Client: The surface the binder covers is a strongly basic, partly greasy face of the ribonuclease P protein component from a Chloroflexota bacterium. The binder is a 63-residue minibinder with an acidic loop at its start and three helices after it.
Target: MASNAPKYFANRRERTPFRSTGRTPFRSTKLCSVKRTWRLKKQADVQRVWQEGRAFAHPLVILRVRANGLAQSRAAVVAGKKLGNAVARNRAKRRLREALRPHFPQLPPGQDLVLIARNNVNNVPFAELTAAVQQVLTRAQLLES
Starting binder: DDDDDDDDDFIASMSPEEFDALLKDLVKSGPLAPYWEALGGSEESLWDALEAYVDAEVAAEAQ

In silico complex, binder last:
């Protein structure tokens, strides 16, 4: 995915050992408009997923899925105020992203996914969360059936 | 808390405020309204209404 071209900076490519990338510098260059087109971020798009999509629930997560008519699949993660403060919500969103990420390249094209953390998501081991995400994706027929 | 500028992450996120706005629209468009009214119709119960709605959908599919 990421280009191997250096960006002015002396550091190597962005694929240095995986660590949380600092987002302080605006490194978004030639890719920013393409990446924003591929991200499920606009309120109207997420609203359409809820209004027209199908729901699949697990005690840890809720998945809503809708065909989007695009060549690419997109996903968004959400954590509500019931989870706690901003630290807890950001942790839940990070954990959801990590649980979903291995499946993302394998999704059928043209799907918009909204994945919502339920209130116990931070209280379980990561393996249990990944199993929950896999279950809802399988029920939604987004993974091999 | 709504940081979706991670260059390595195609998966976006929404702030709770952004999602609250969506929930209010879902109440206006109908699907959450009965659940929200049953919970007292406060903005604090929008998330509870969402969960009740989804749980009811799942229960209906189990029949």
């Amino acid at each position: 995915m990421a280009s191997n071209a250096p960006k002015y900076f002396a550091n190597r490519r962005e694929r240095t050992p995986f660590r949380s990338t600092g987002r302080t510098p605006f490194r978004s260059t030639k890719l920013c408009s393409v990446k924003r087109t591929w991200r499920l971020k606009k309120q109207a798009d997420v609203q359409r997923v809820w209004q027209e999509g199908r729901a699949f629930a697990h005690p840890l997560v809720i998945l809503r899925v809708r065909a989007n008519g695009l060549a690419q699949s997109r996903a968004a993660v959400v954590a509500g105020k019931k989870l706690g403060n901003a630290v807890a919500r950001n942790r839940a969103k990070r954990r959801l992203r990590e649980a979903l990420r291995p499946h993302f390249p394998q999704l059928p094209p043209g799907q918009d996914l909204v994945l919502i953390a339920r209130n116990n998501v931070n209280n379980v081991p990561f393996a249990e969360l990944t199993a929950a995400v896999q279950q809802v994706l399988t029920r939604a027929q987004l993974l091999e059936s | 808390d709504d940081d979706d500028d991670d260059d390595d992450d195609f998966i976006a996120s929404m702030s709770p405020e952004e999602f609250d706005a969506l929930l209010k629209d879902l109440v206006k468009s109908g699907p959450l309204a009965p659940y929200w009214e049953a919970l007292g119709g406060s903005e604090e119960s929008l998330w509870d209404a969402l969960e009740a709605y989804v749980d009811a959908e799942v229960a209906a599919e189990a029949q």
What does that face look like up close?

Consultant: One side is lined with lysines and arginines: K81, K82, R89, K93, R97 and R101. Between them lie nonpolar patches, chiefly V46 and W50, the strand residues A75 to V78, I116, and F104. The binder's acidic loop runs along the arginines, while helices 1 and 3 sit around W50. Each structure is modelled, and each effect reported here rests on an interface score from a structure prediction model, not on a measurement.

Client: Start with helix 1 and the beginning of helix 2. What does D25→R/P31→L do?

Consultant: It is predicted to bind more tightly, and becomes the best design so far. R25 still packs on the target's Q47, as D25 does. P31 has no lasting contact, whereas L31 packs on the target's W50. A nonpolar leucine plausibly suits that aromatic surface, though the two swaps are not separated.

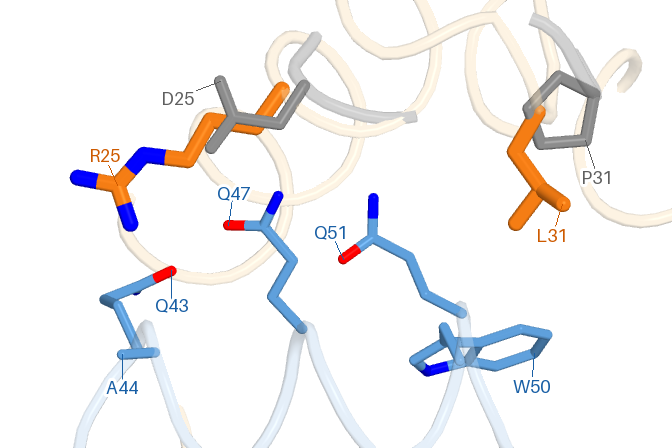
D25→R/P31→L, with the old side chains in gray, the new ones in orange and the target's Q43, A44, Q47, W50 and Q51 in blue. Here and below, any dashes link polar atoms that lie close in one sampled model; the text counts only contacts that most of the models share.

Client: Now F19→W and L26→V in helix 1, with E57→V in helix 3?

Consultant: This design is predicted to bind more weakly, so the best design so far stays. W19 keeps F19's packing on the target's V78 and I116. V26 holds W50 but loses Q51. V57 gives up E57's salt bridge with the target's R64 and packs on the target's A57 instead. The lost charge pair is a likely cost, but so is the smaller side chain at 26.

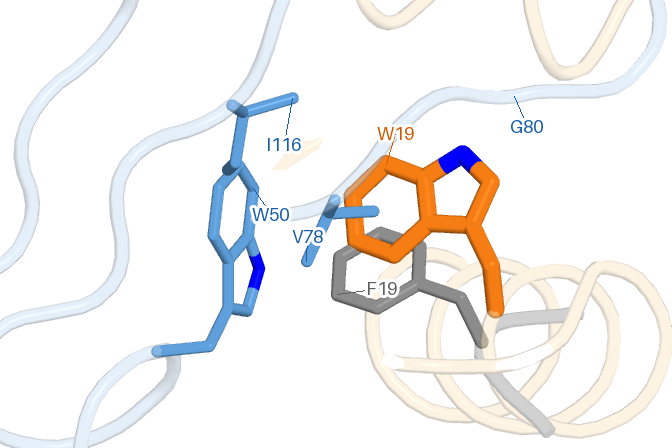
F19→W beside the target's W50, V78, G80 and I116.

Client: What about A12→E in the loop, L22→F in helix 1 and E57→W in helix 3?

Consultant: Predicted affinity is much lower, and the swaps are dropped. Before them, A12 packs on the target's R39 and A76 and pairs backbone to backbone with A75 and V77; L22 packs on V46 and Q47; E57 bridges R64. Afterwards the model cannot place the binder reliably, so the new contacts can't be read and no single swap can be blamed.

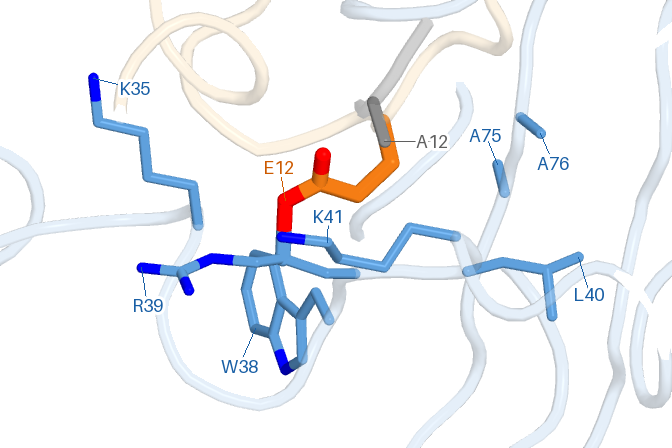
A12→E near the target's K35, W38, R39, L40, K41, A75 and A76.

Client: And D4→E in the loop with D55→F and E61→Q in helix 3?

Consultant: These swaps are predicted to strengthen binding, and all three are carried forward. D4 only grazes the target, while E4 packs on N90 and forms a salt bridge with R94. F55 packs on the target's A57 and R118, where D55 has little contact. Q61 loses E61's salt bridge with R54. The new contacts at 4 and 55 probably outweigh that loss, but their shares are unknown.

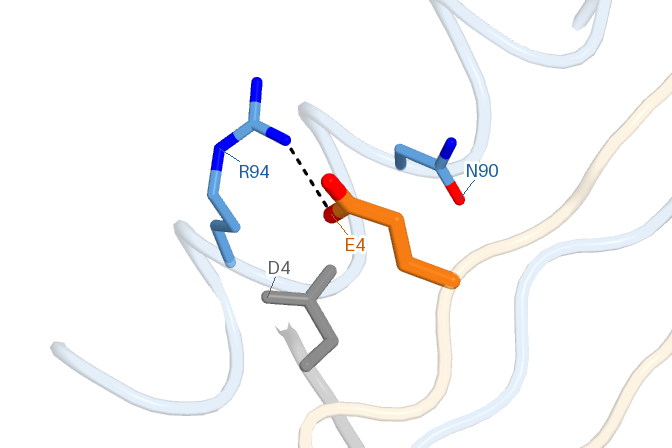
D4→E with the target's N90 and R94, the old binder laid onto the new pose.

Client: Two neighbors in the loop next: I11→V/A12→L?

Consultant: Binding is predicted to weaken greatly, so neither swap is kept. V11 still packs on the target's A75 and R97 but loses L100, R101 and its backbone hydrogen bond to R97. L12 keeps the backbone pairing with A75 and V77 and packs on L40, K41 and A76. Nearby, D9 loses its salt bridge with R101. Valine is smaller than isoleucine, which may explain its shorter reach.

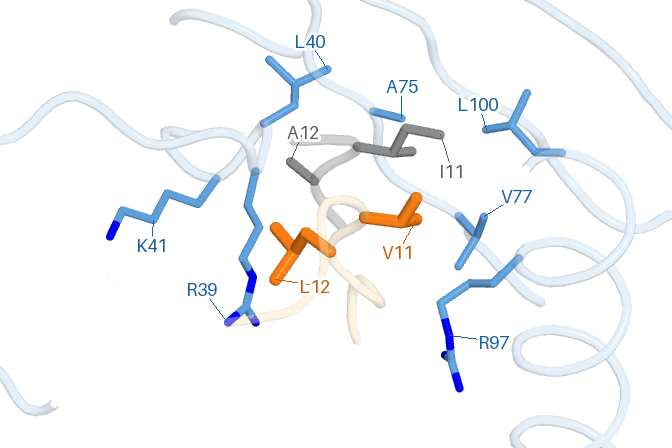
I11→V/A12→L among the target's R39, L40, K41, A75, V77, R97 and L100.

Client: In helix 3, how does D48→M/E57→D fare?

Consultant: Predicted affinity is essentially unchanged, and the best design so far stays as it is. M48 hardly meets the target's K82, which D48 holds by a salt bridge. D57 keeps the salt bridge with R64 but loses E57's hydrogen bond to the backbone of A55. Keeping the negative charge at 57 may be what limits the damage.

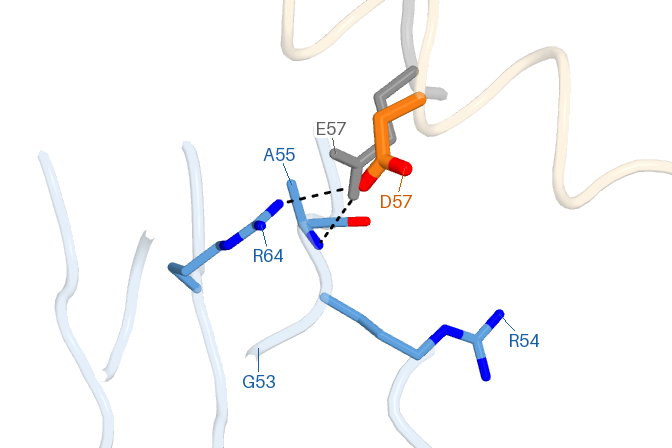
E57→D near the target's G53, R54, A55 and R64.

Client: Then D9→G in the loop, with F55→D returning helix 3 to its starting residue there?

Consultant: The design is predicted to bind more weakly and is set aside. D9 has salt bridges with the target's R97 and R101 and a backbone hydrogen bond to R39; G9 keeps only a faint touch on R39. D55 loses F55's packing on A57 and R118. Glycine carries no charge to answer two arginines, a plausible part of the loss.

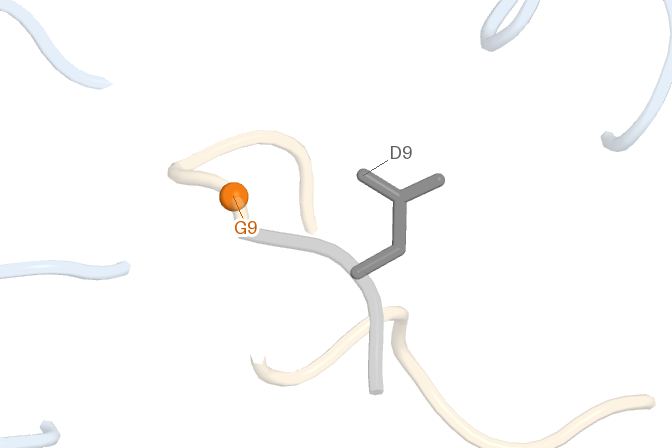
D9→G, the old binder laid onto the new pose, with no target residue close enough to be drawn.

Client: What of D3→N in the loop and L26→A in helix 1?

Consultant: Predicted affinity falls a long way, and the swaps are not kept. D3 starts with a salt bridge to the target's R89, and L26 packs on Q47, W50 and Q51. The new complex has no dependable pose, so its contacts say nothing. One swap removes a charge and the other removes nonpolar bulk; either could matter.

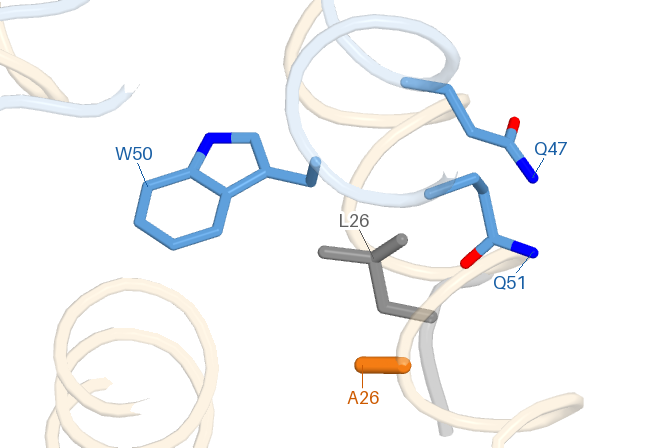
L26→A near the target's Q47, W50 and Q51, the variant laid onto the earlier design's pose.

Client: Does D5→H in the loop with D48→Y in helix 3 change anything?

Consultant: Yes, it is predicted to bind more tightly, and it is the new best design so far. The contacts don't explain why. H5 has no lasting contact, where D5 bridges the target's K41 and R97. Y48 still packs on K82 but gives up D48's salt bridge with it. An aromatic ring may suit the lysine's side chain, but that is only a guess.

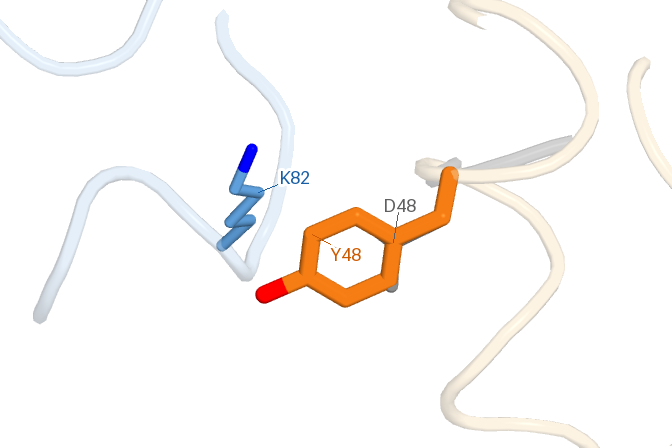
D48→Y beside the target's K82.

Client: Back in the loop, how about D8→E/I11→M?

Consultant: This one is predicted to weaken binding, so the previous design stands. E8 gains a salt bridge with the target's R101 but sits near E98, a like charge. M11 keeps A75, R97, L100 and R101 but loses F104 and the backbone hydrogen bond to R97. D9 loses its salt bridges with both R97 and R101, probably more than E8's single one repays.

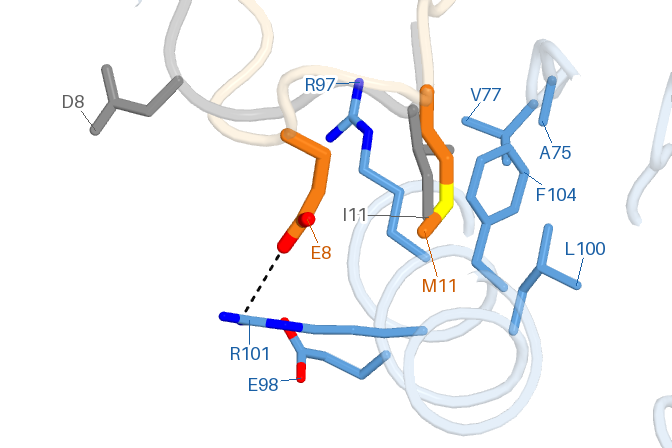
D8→E/I11→M among the target's A75, V77, R97, E98, L100, R101 and F104.

Client: And F10→G/I11→M, also in the loop?

Consultant: Predicted affinity is far lower, and nothing is carried forward. F10 packs on the target's F104, while G10 just grazes W38 and R39. M11 retains all of I11's packing but not its backbone hydrogen bond to R97, and D9 loses its bridge with R97. Having no side chain, glycine can't fill the space against F104, which likely contributes.

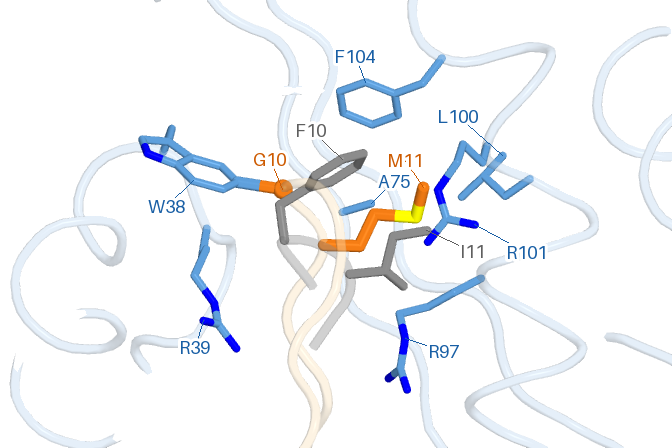
F10→G/I11→M with the target's W38, R39, A75, R97, L100, R101 and F104.

Client: Next, A12→V in the loop, F19→M in helix 1 and Y53→F in helix 3?

Consultant: The model sees no real difference in affinity, so the best design so far is unchanged. V12 keeps the backbone pairing with A75 and V77 and adds packing on the target's R39 and K41. M19 holds V78 but loses G80 and I116. F53 trades a hydrogen bond with R64 for packing on R64 and W50. Gains and losses seem to cancel.

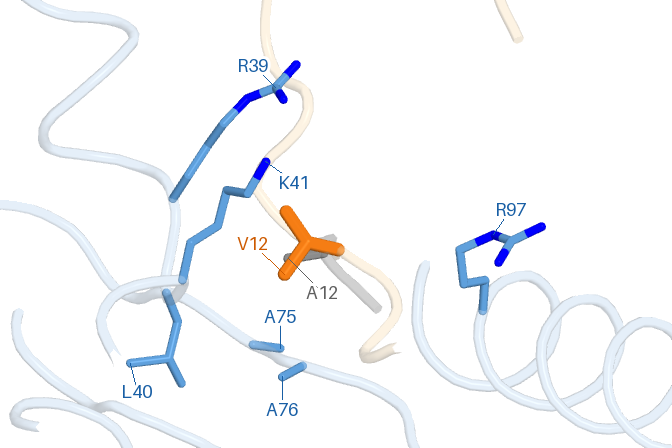
A12→V near the target's R39, L40, K41, A75, A76 and R97.

Client: Suppose the loop takes D3→E and helix 3 goes back with Y48→D?

Consultant: It is predicted to bind more weakly, and is not adopted. D48 recovers the salt bridge with the target's K82 but loses the tyrosine's packing. E3 has no lasting contact, whereas D3 bridges K93. That lost charge pair may count, though the change at 48 could as well.

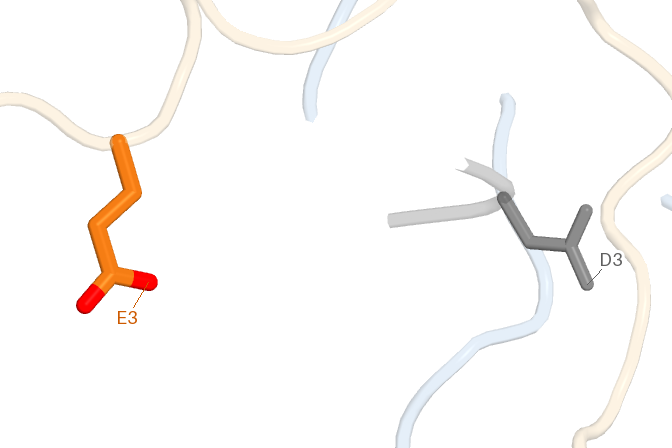
D3→E, the old binder laid onto the new pose, with no target residue close enough to be drawn.

Client: What does I11→M do alongside P16→S at the start of helix 1?

Consultant: Predicted affinity is lower, and both swaps are left out. M11 loses A75 and the backbone hydrogen bond to R97, keeping R97, L100, R101 and F104. S16 packs on the target's K81 and R89 just as P16 does. D9 again loses its bridges with R97 and R101, a probable cost on so basic a surface.

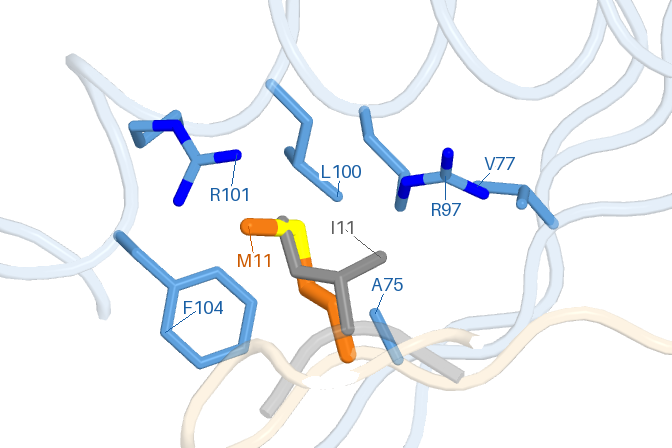
I11→M with the target's A75, V77, R97, L100, R101 and F104.

Client: Two glutamates in helix 3, then: W47→E/Y53→E?

Consultant: They are predicted to weaken binding, so the earlier residues stay. W47 packs on the target's K82 and I116. E47 keeps K82 and hydrogen-bonds to the backbone of K81 and K82, but loses I116. E53 turns Y53's hydrogen bond with R64 into a salt bridge. A charged side chain is a poor replacement for tryptophan against nonpolar I116, which may be the main cost.

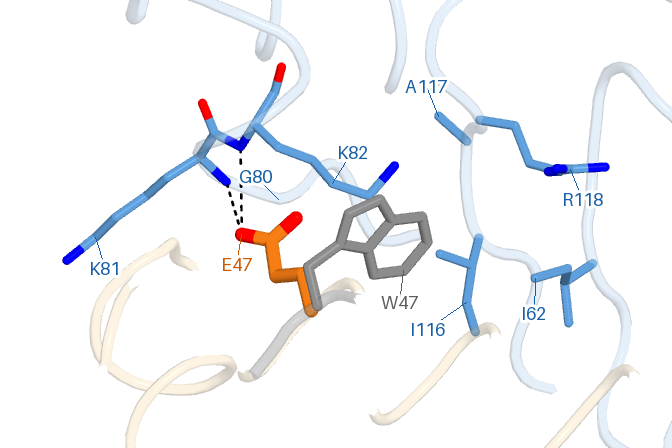
W47→E near the target's I62, G80, K81, K82, I116, A117 and R118.

Client: D3→E again, now with F55→Y in helix 3?

Consultant: Once more, the design is predicted to bind more weakly and goes no further. E3 loses D3's salt bridge with the target's K93. Y55 packs on A57 and R118 and hydrogen-bonds to R118, where F55 has no steady contact in the current pose. The gain at 55 apparently doesn't cover the lost charge pair at 3.

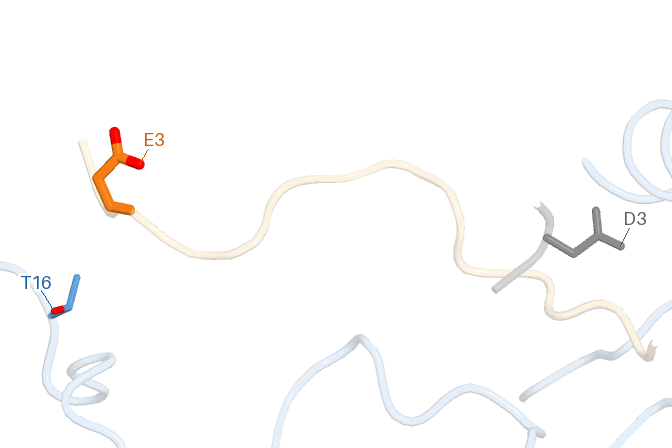
D3→E, the old binder laid onto the new pose, with the target's T16.

Client: How about D6→E in the loop, F19→M in helix 1 and E57→Q in helix 3?

Consultant: A large drop in affinity is predicted, and the best design so far holds. E6 swaps a backbone hydrogen bond to R39 for a salt bridge with the target's R97. M19 loses G80 and I116. Q57 merely brushes A55 and R64, where E57 has a hydrogen bond and a salt bridge. Neutral glutamine can't pair with R64's charge, a likely share of the loss.

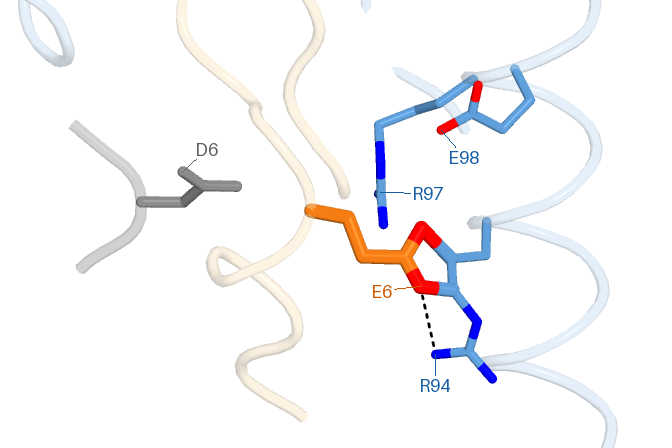
D6→E near the target's R94, R97 and E98, the old binder laid onto the new pose.

Client: Three swaps in helix 3: L50→I/E51→Y/V58→M?

Consultant: This is predicted to bind much more weakly, and is rejected. I50 still packs on the target's W50, and M58 gains packing on F56 and A57. Y51 packs on I62 but gives up E51's salt bridge with R118. That bridge is also missing in the A12→V/F19→M/Y53→F design, which holds level, so its loss alone probably isn't the whole story.

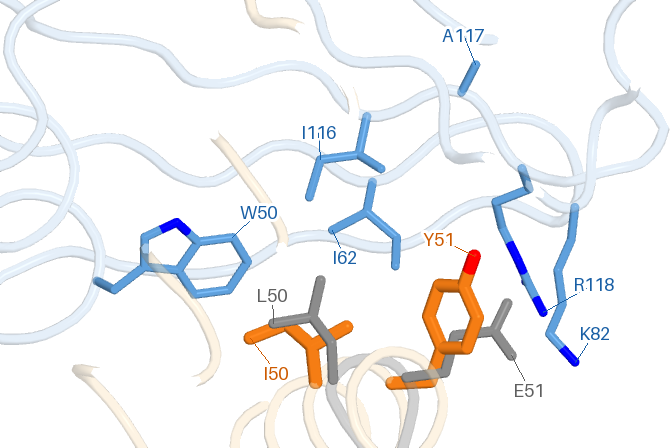
L50→I/E51→Y with the target's W50, I62, K82, I116, A117 and R118.

Client: And S15→F in the loop with P16→L and F19→L in helix 1?

Consultant: Predicted affinity is far lower, so the three swaps are discarded. S15 only brushes the target's K93, P16 packs on K81 and R89, and F19 packs on V78, G80 and I116. The altered binder has no trustworthy pose, so the contacts can't show which swap does the harm.

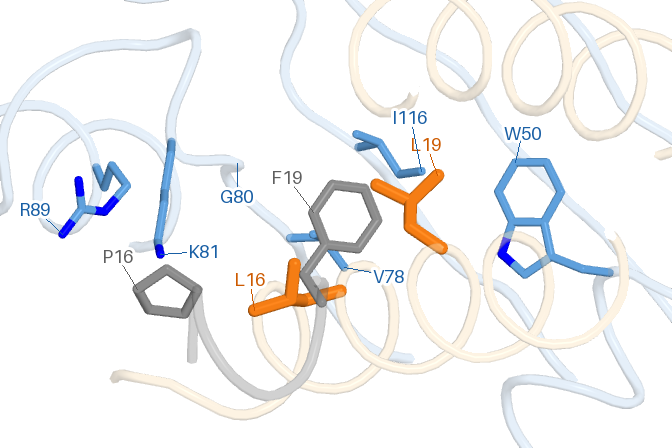
P16→L/F19→L near the target's W50, V78, G80, K81, R89 and I116, the variant laid onto the earlier design's pose.

Client: Which design is the best overall, then?

Consultant: The one that brings in D5→H/D48→Y, on top of D25→R/P31→L and D4→E/D55→F/E61→Q. It is predicted to bind much more tightly than the start.
Best design: DDDEHDDDDFIASMSPEEFDALLKRLVKSGLLAPYWEALGGSEESLWYALEAYVFAEVAAQAQ

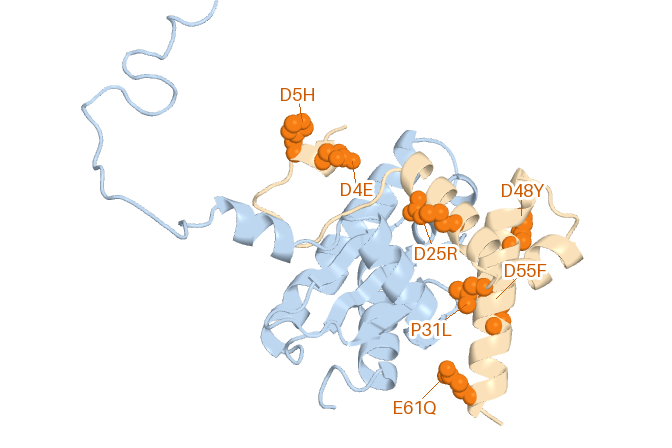
The whole final complex, target pale blue and binder pale orange, with the side chains that differ from the start as orange spheres.

Client: So what does this target want from a binder?

Consultant: The predictions favor an acidic, closely fitted loop and a nonpolar core. In the loop, they favor aspartate at 9 for R97 and R101, and at 3 for K93; even glutamate at 3 appears only in weaker designs. Position 10 wants an aromatic side chain for F104, and 11 wants isoleucine, since valine and methionine both come with losses. Position 12 favors a small nonpolar residue beside A75 and V77: valine is tolerated, while leucine and glutamate fall in much weaker designs.

Around W50, keep leucine at 22, 26, 31 and 50. Phenylalanine at 19 and tryptophan at 47 cover V78 and I116, though methionine at 19 is tolerated once. At 57, keep an acid for R64: aspartate holds level, while valine, tryptophan and glutamine all come with losses. Tyrosine at 48 is favored over K82.

Avoid glycine at 9 or 10, and avoid trading the acid at 57 for a neutral side chain. Don't assume that more acid always helps, either: histidine replaces aspartate at 5 in the best design. Most of these swaps were tested together, so each lesson about a single position remains tentative.